# Designing a nanobody against a Bacillus phage ABA sandwich domain

A tyrosine at the end of a helix, just after a pair of aspartates, is the landmark of this site on a phage ABA sandwich domain-containing protein from Bacillus. The binder is a nanobody of 119 residues. All structures and outcomes here come from computation, and no affinity has been measured.

Target: MKSSEVNKLIASTVLGYEVTEHFIVREGRRSGIPTYNNNLAHAWKVVEKMKDDYGFNFELSADSDHYLGYRCRFQLNEVNFSTTDEDPASAICIAALQAIKELRK

Starting nanobody: EVQLQESGGGLVQAGGSLRLSCAASGRTKGIYAMGWFRQAPGKEREFVAEIKLARGRTYYADSVKGRFTISRDNAKNTVYLQMNSLKPEDTAVYYCAAKDIGNVNYRYWGQGTQVTVSS

Structure prediction before any mutation:
């Protein structure tokens, strides 16, 4: 999945914004879609939404036995998803998308 | 589906108090916020209060701040609106509403309960 598609899905399905091909639409105003999956400051807004609004437990760790990066885990009730990625922002975004997809099913 | 049932509406004198309840039933697992809206005759529906269910953070319209308190009982899937120092301008049908995860807009609505504040 391309990076821009991940960022659109984060904006629309996790954060709940109205999203066009190139913009978030809020209160009649358009803005660019943040690069959630490669900017940790933007990804942290995803963490805050998942944890503070939705109530997920959140873990982000790097295992010294695995040189390939960061593991992110979101857990709420029976939903428990984790993803590993070299980029911690990407790990956060993919795990969040998987958790929301499962919760909605 | 999620169903919302309001109760506790009625007639009350200005300066009085009233407590509304909203019980959620059905597939409530994905509901992360609940709130109250009101609509007076001839007016548009307006936001009154919201509570985020995980941490209990609350938000109020300026017109009710300091007089109304929203609270929750997650075990009962119920939210409450305590309305104090009521004014005739608080007269409206009060609607309970809920948001599910992944949506910024309220998707589920109750049928409403009438609150009438006499002067």
């Amino acid at each position: 999945m391309k990076s821009s598609e991940v960022n659109k899905l984060i904006a629309s399905t996790v954060l709940g914004y109205e999203v066009t091909e190139h913009f978030i639409v809020r209160e009649g105003r358009r803005s660019g879609i943040p690069t959630y999956n490669n900017n940790l400051a933007h990804a942290w807004k995803v963490v805050e939404k998942m944890k503070d609004d939705y109530g997920f437990n959140f873990e982000l760790s790097a295992d010294s036995d695995h040189y390939l990066g960061y593991r992110c885990r979101f857990q709420l009730n029976e939903v428990n998803f984790s993803t590993t990625d070299e980029d911690p922002a990407s790990a956060i975004c993919i795990a969040a998308l998987q958790a929301i997809k499962e919760l909605r099913k | 589906e999620v169903q919302l049932q309001e109760s506790g509406g009625g007639l009350v004198q200005a300066g009085g108090s009233l407590r509304l309840s909203c019980a959620a039933s059905g597939r409530t697992k994905g509901i992360y916020a609940m709130g109250w809206f009101r609509q007076a005759p001839g007016k548009e529906r307006e936001f009154v209060a919201e509570i985020k269910l995980a941490r209990g953070r609350t938000y109020y319209a300026d017109s009710v701040k300091g007089r109304f308190t929203i609270s929750r009982d997650n075990a009962k899937n119920t939210v409450y609106l305590q309305m104090n120092s009521l004014k005739p301008e608080d007269t409206a049908v009060y609607y309970c509403a809920a948001k599910d995860i992944g949506n910024v807009n309220y998707r589920y609505w109750g049928q409403g309960t009438q609150v009438t504040v006499s002067s």

Numbering runs sequentially along each chain rather than by an antibody scheme. The landmark tyrosine is target Y54, which the nanobody touches with Y32 in CDR1 and I101 in CDR3. In CDR2, K52 and R55 form salt bridges with target D53 and D52, respectively. Mutations always refer to the nanobody, and each mutant is compared with the current lead, initially the starting design.

## R55K/G102N/N103Y

What happens when R55K in CDR2 joins G102N/N103Y in CDR3? The mutant is predicted to bind far more weakly. Originally, R55 pairs with target D52, the G102 backbone hydrogen-bonds to target Y54 and R104, and N103 only grazes the surface. The mutant cannot be placed reliably, and no single mutation can be blamed.

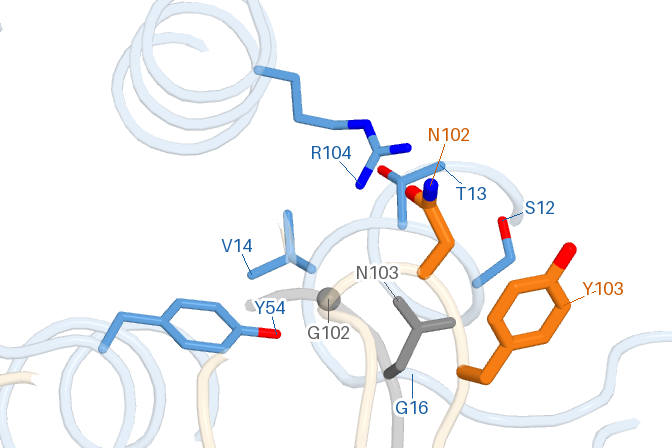
G102N/N103Y near target T13, Y54 and R104, with old side chains gray, new ones orange and target residues blue. The close-ups each come from a single predicted structure, whose polar contacts are dashed; only those that persist from model to model count as bonds in the text.

## Y32T

How does Y32T, a smaller side chain in CDR1, fare? The modelled interface deteriorates sharply. Tyrosine rests against target D53 and Y54, whereas threonine yields no trustworthy complex. It keeps a hydroxyl but probably lacks the ring's reach and breadth.

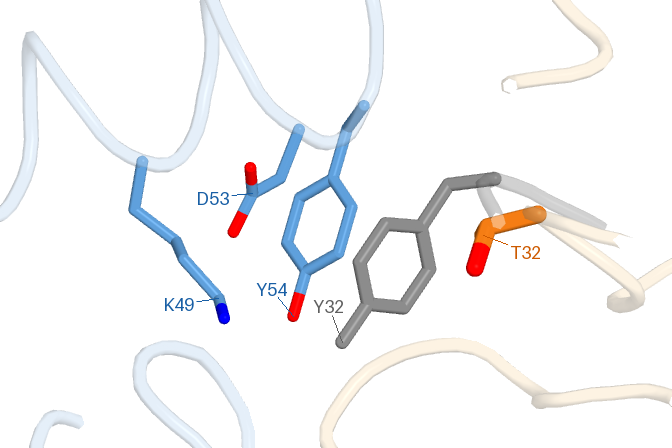
Y32T with target K49, D53 and Y54.

## G30L

What does G30L do in the same loop? It is predicted to bind more tightly and becomes the current lead. Glycine makes no lasting contact, while leucine reaches target L103. Burying these nonpolar side chains against each other likely explains the gain.

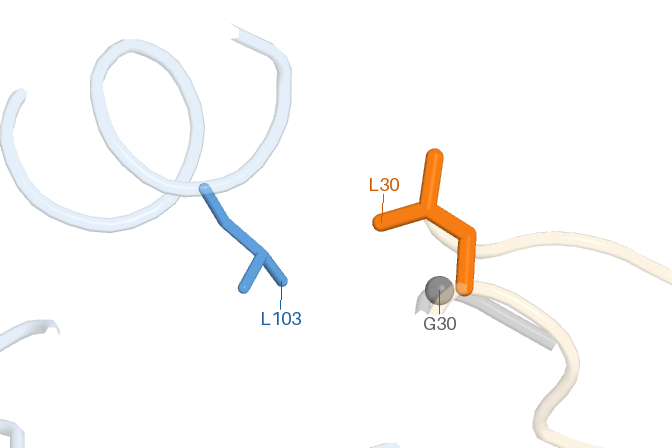
G30L with target L103.

## K52S/A54W/G102L

What follows from K52S/A54W in CDR2 with G102L in CDR3? This mutant underperforms badly in silico. In the lead, K52 pairs with target D53, A54 brushes target residues 53 to 55, and the G102 backbone hydrogen-bonds to target Y54. No dependable binding position emerges, leaving each mutation's share unknown.

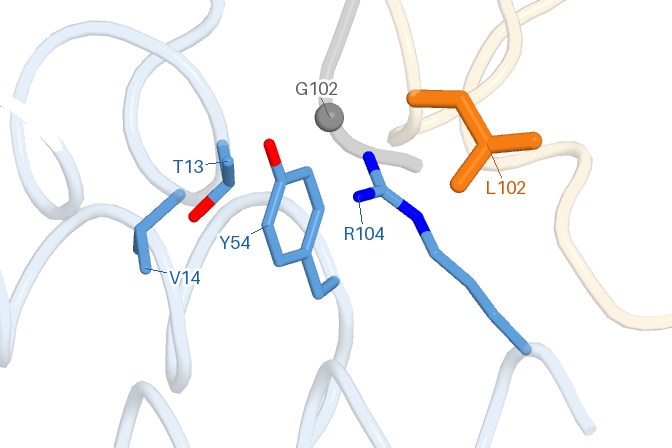
G102L, laid onto the earlier design's pose, with target T13, V14, Y54 and R104.

## A54R

How does A54R behave in CDR2? Predicted binding is about the same, so the lead stays. Arginine reaches target G55 and L76, going beyond alanine's light touch. Meanwhile, nanobody R55 trades its salt bridge with target D52 for hydrogen bonds to the backbone of target K51 and F56. Gains and losses may cancel.

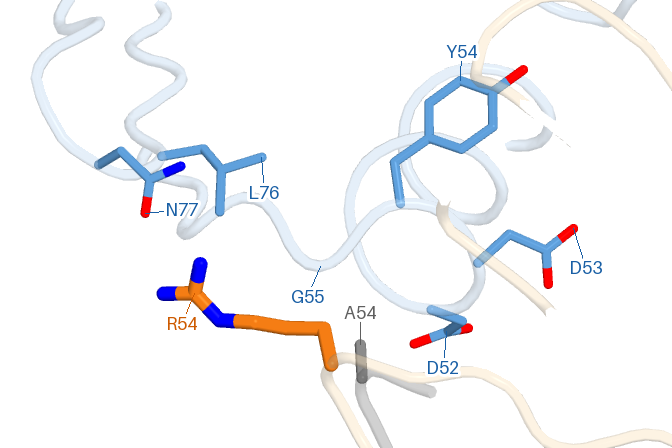
A54R with target D53, Y54, G55 and L76.

## A54L

And A54L at that position? It is expected to be a much weaker binder, with no credible complex replacing alanine's glancing contacts. Since arginine is tolerated, size alone is not the explanation. A branched, nonpolar side chain may suit this polar helix end less than a flexible, charged one.

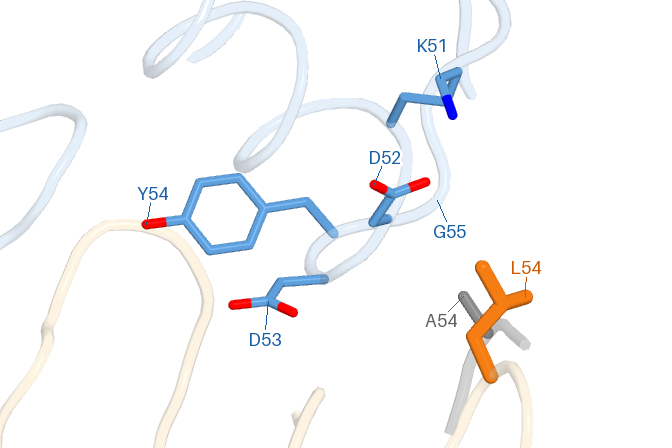
A54L with target K51, D52, D53, Y54 and G55.

## N105G

What comes of removing a CDR3 side chain with N105G? The modelled interface improves, and this mutant takes over as lead. Asparagine has no stable contact, and glycine only skims target G16. Nearby, nanobody I101 gains target I100 and nanobody V104 gains target E18, although G102 loses its hydrogen bond to target Y54 and K52 nears the like-charged target K49. Glycine's flexibility may let the loop settle more closely.

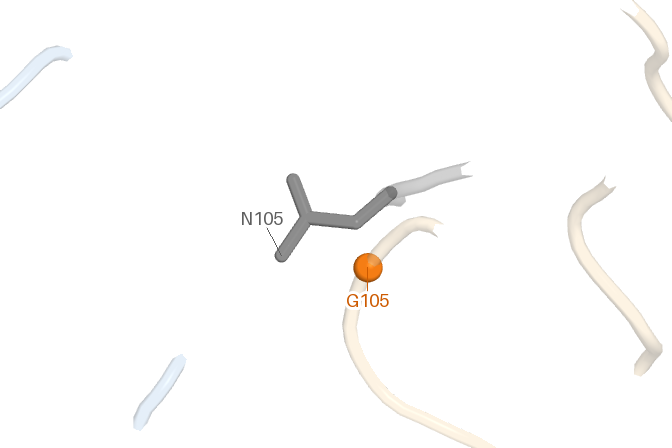
N105G, with no target residue close enough to be drawn.

## K52Y/A54R/V104P

How do K52Y/A54R in CDR2 and V104P in CDR3 work together? The combination outperforms the current lead in silico and replaces it. Y52 still touches target D53 but carries no charge to repel target K49, and nanobody R57 now supplies the salt bridge to D53. Nanobody R54 meets target G55, while Y32 leaves D53.

Where valine lies along target G16, Y17 and E18, proline contacts target S12 and E18. Nanobody G102 and G105 gain backbone-to-backbone hydrogen bonds with target T13 and G16, respectively. Proline may steady this loop shape, but the credit belongs to the set.

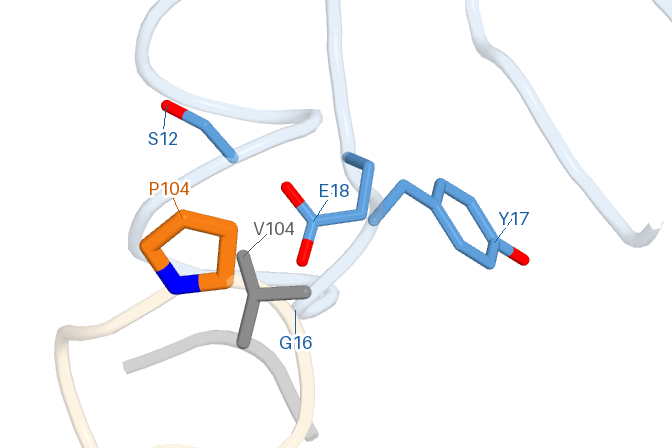
V104P with target S12, G16, Y17 and E18.

## L30D

What does a negative charge from L30D do to CDR1? The mutant is predicted to bind worse. Leucine now lies against target L103 and R104, while aspartate just grazes L103 and forms no salt bridge with the arginine. Nanobody P104 also loses target E18. Nonpolar contact appears more useful here than charge.

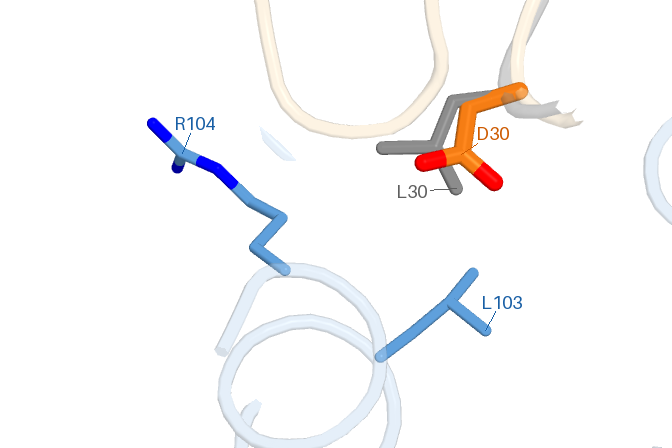
L30D with target L103 and R104.

## Y32K/R57H/G105L

What if Y32K/R57H/G105L alters every CDR at once? Predicted binding is far weaker. In the lead, Y32 touches target K49 and Y54, R57 pairs with target D53, and G105 bonds to the target G16 backbone. The mutant has no reliable placement. Lysine could repel K49, mostly neutral histidine could forfeit the salt bridge, and leucine could strain the loop, but these possibilities remain unseparated.

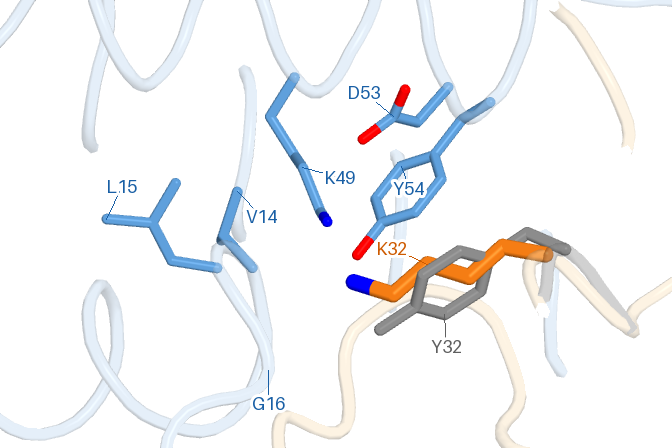
Y32K, laid onto the earlier design's pose, with target K49, D53 and Y54.

## L30A

How does L30A, small and nonpolar, compare? The modelled interface deteriorates greatly. Alanine gives up target L103 and hardly reaches target R104. Also lost are the salt bridge from nanobody R57 to target D53, the hydrogen bond from I101 to target R104, and the contact of P104 with target E18. Leucine may brace the wider interface, though it is unclear why alanine disturbs it more than aspartate.

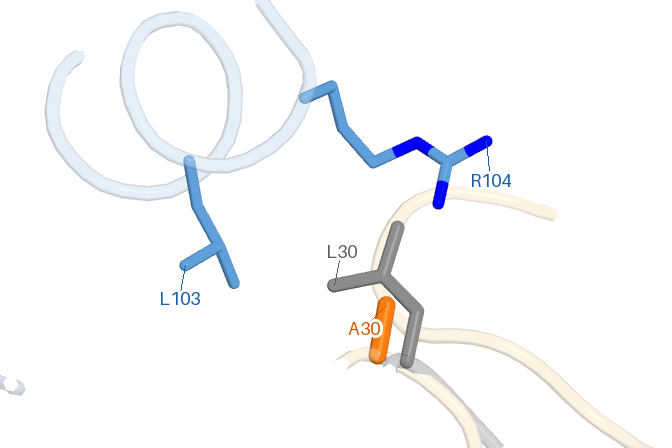
L30A with target L103 and R104.

## N103L

What difference does N103L make in CDR3? The mutant performs about equally in silico and is not kept. Asparagine brushes target S12, T13, G16 and R104, whereas leucine rests on R104. Nanobody R107 also moves away from that like-charged arginine. These apparently helpful changes bring no clear gain, which the contacts do not explain.

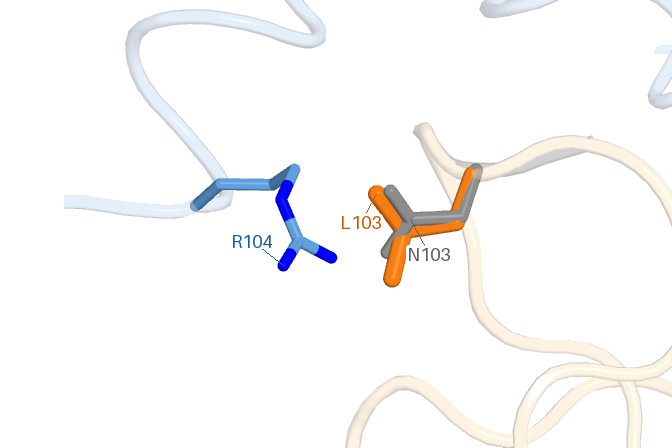
N103L with target R104.

## I101L

What about I101L, which swaps isomers in CDR3? It is expected to be a weaker binder. Leucine keeps target Y54 and I100, along with the backbone hydrogen bond to target R104, but loses target L103. Isoleucine's branching seems to fit this hydrophobic patch better.

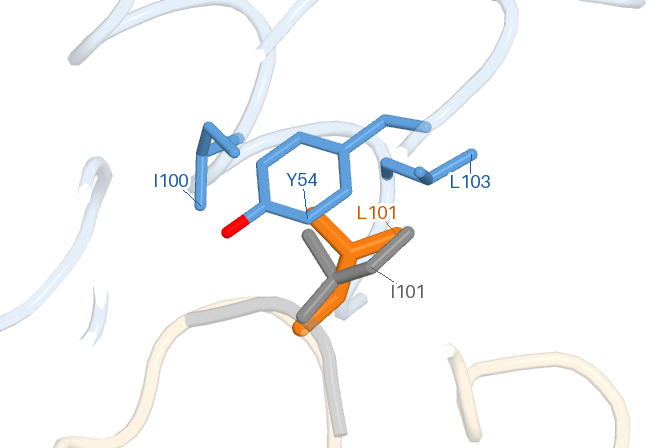
I101L with target Y54, I100 and L103.

## G102L

How does G102L fare on its own? It is predicted to bind much worse. Glycine bonds to the target T13 backbone, and with leucine no convincing complex is found. So close an approach probably leaves little room for a side chain, consistent with both earlier combinations that replace this glycine.

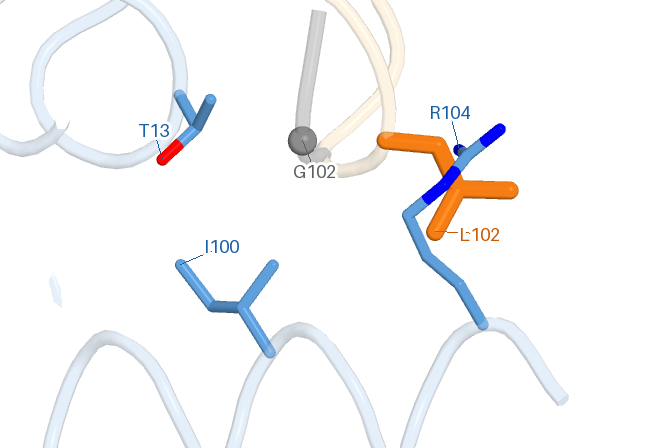
G102L, laid onto the earlier design's pose, with target T13, I100 and R104.

## N103Q/P104L/R107W

What results from reworking CDR3 with N103Q/P104L/R107W? The mutant underperforms by a wide margin in silico. Q103 firms up asparagine's faint contact with target R104, and W107 removes a like charge near that arginine without making steady contact itself. Nanobody L104 meets target Y17 instead of S12 and E18. Although Y32 regains target D53, G102 and G105 lose their backbone bonds to the target. An altered loop shape may be responsible, though no mutation is isolated.

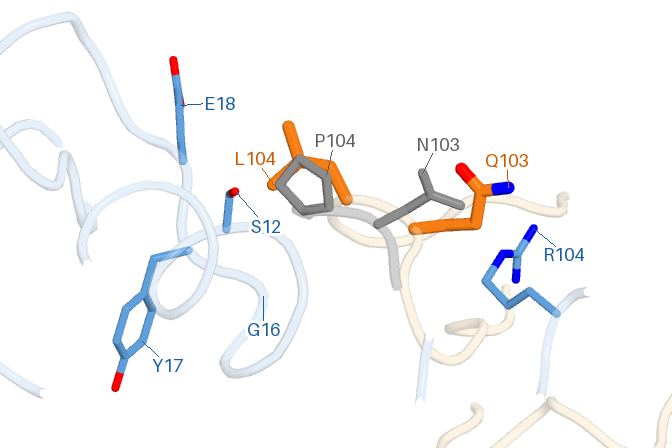
P104L/N103Q with target S12, G16, Y17, E18 and R104.

## L30I/Y52F/I101P

What is the effect of L30I/Y52F/I101P, spread over the three loops? The mutant is expected to be a far weaker binder. Nanobody I30 loses leucine's contacts, while F52 still touches target D53. P101 retains the hydrophobic patch but loses the hydrogen bond to target R104.

Nanobody D100 loses its salt bridge with that arginine, and P104 and G105 let go of target E18 and G16. New hydrogen bonds from nanobody R27 and G102, and renewed contact between Y32 and target D53, apparently cannot compensate. The blame cannot be divided among the mutations.

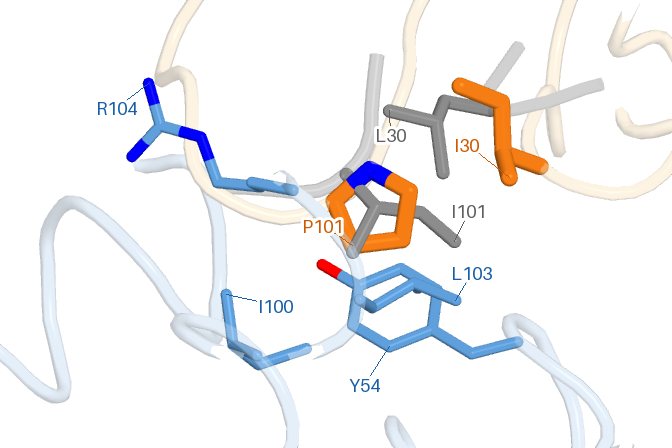
I101P/L30I with target Y54, I100, L103 and R104.

## Y32F

What does Y32F, which removes a hydroxyl from CDR1, change? The mutant is predicted to bind more weakly. Phenylalanine keeps target Y54 but loses K49. In CDR3, P104 shifts from target E18 to G16, and G105 loses its backbone bond. Together with the threonine result, this suggests that both ring and hydroxyl contribute.

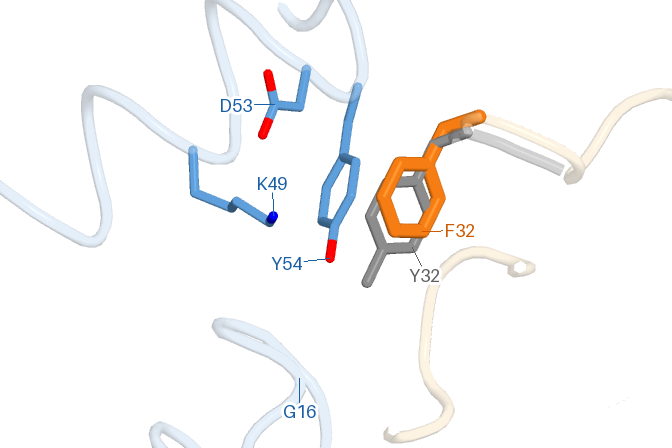
Y32F with target G16, K49, D53 and Y54.

## What this target wants from a binder

The best design carries G30L/K52Y/A54R/V104P/N105G. It is predicted to bind far better than the starting nanobody, and its interface is modelled with confidence.

Final nanobody: EVQLQESGGGLVQAGGSLRLSCAASGRTKLIYAMGWFRQAPGKEREFVAEIYLRRGRTYYADSVKGRFTISRDNAKNTVYLQMNSLKPEDTAVYYCAAKDIGNPGYRYWGQGTQVTVSS

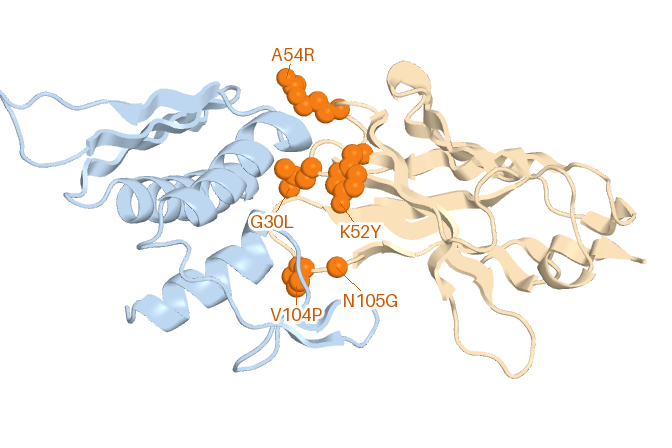
The whole final complex, with the target pale blue, the binder pale orange and side chains that differ from the start as orange spheres.

The predictions favor well-fitted hydrophobic side chains: isoleucine at nanobody position 101 against target Y54, I100 and L103, and leucine at 30 against target L103 and R104. Position 32 prefers tyrosine, spanning target K49 and Y54.

Complementary charges surround this core. Nanobody R55 and R57 pair with target D52 and D53, and nanobody D100 with target R104, although these pairs are not tested individually. CDR3 does best with glycines at 102 and 105, bonding to the backbone of target T13 and G16. Nanobody Y52, R54 and P104 are favored as a group.

The predictions argue against shrinking nanobody positions 30 or 32, placing leucine at 54, 101 or 102, and combining mutations that pull the CDR3 backbone away from the target.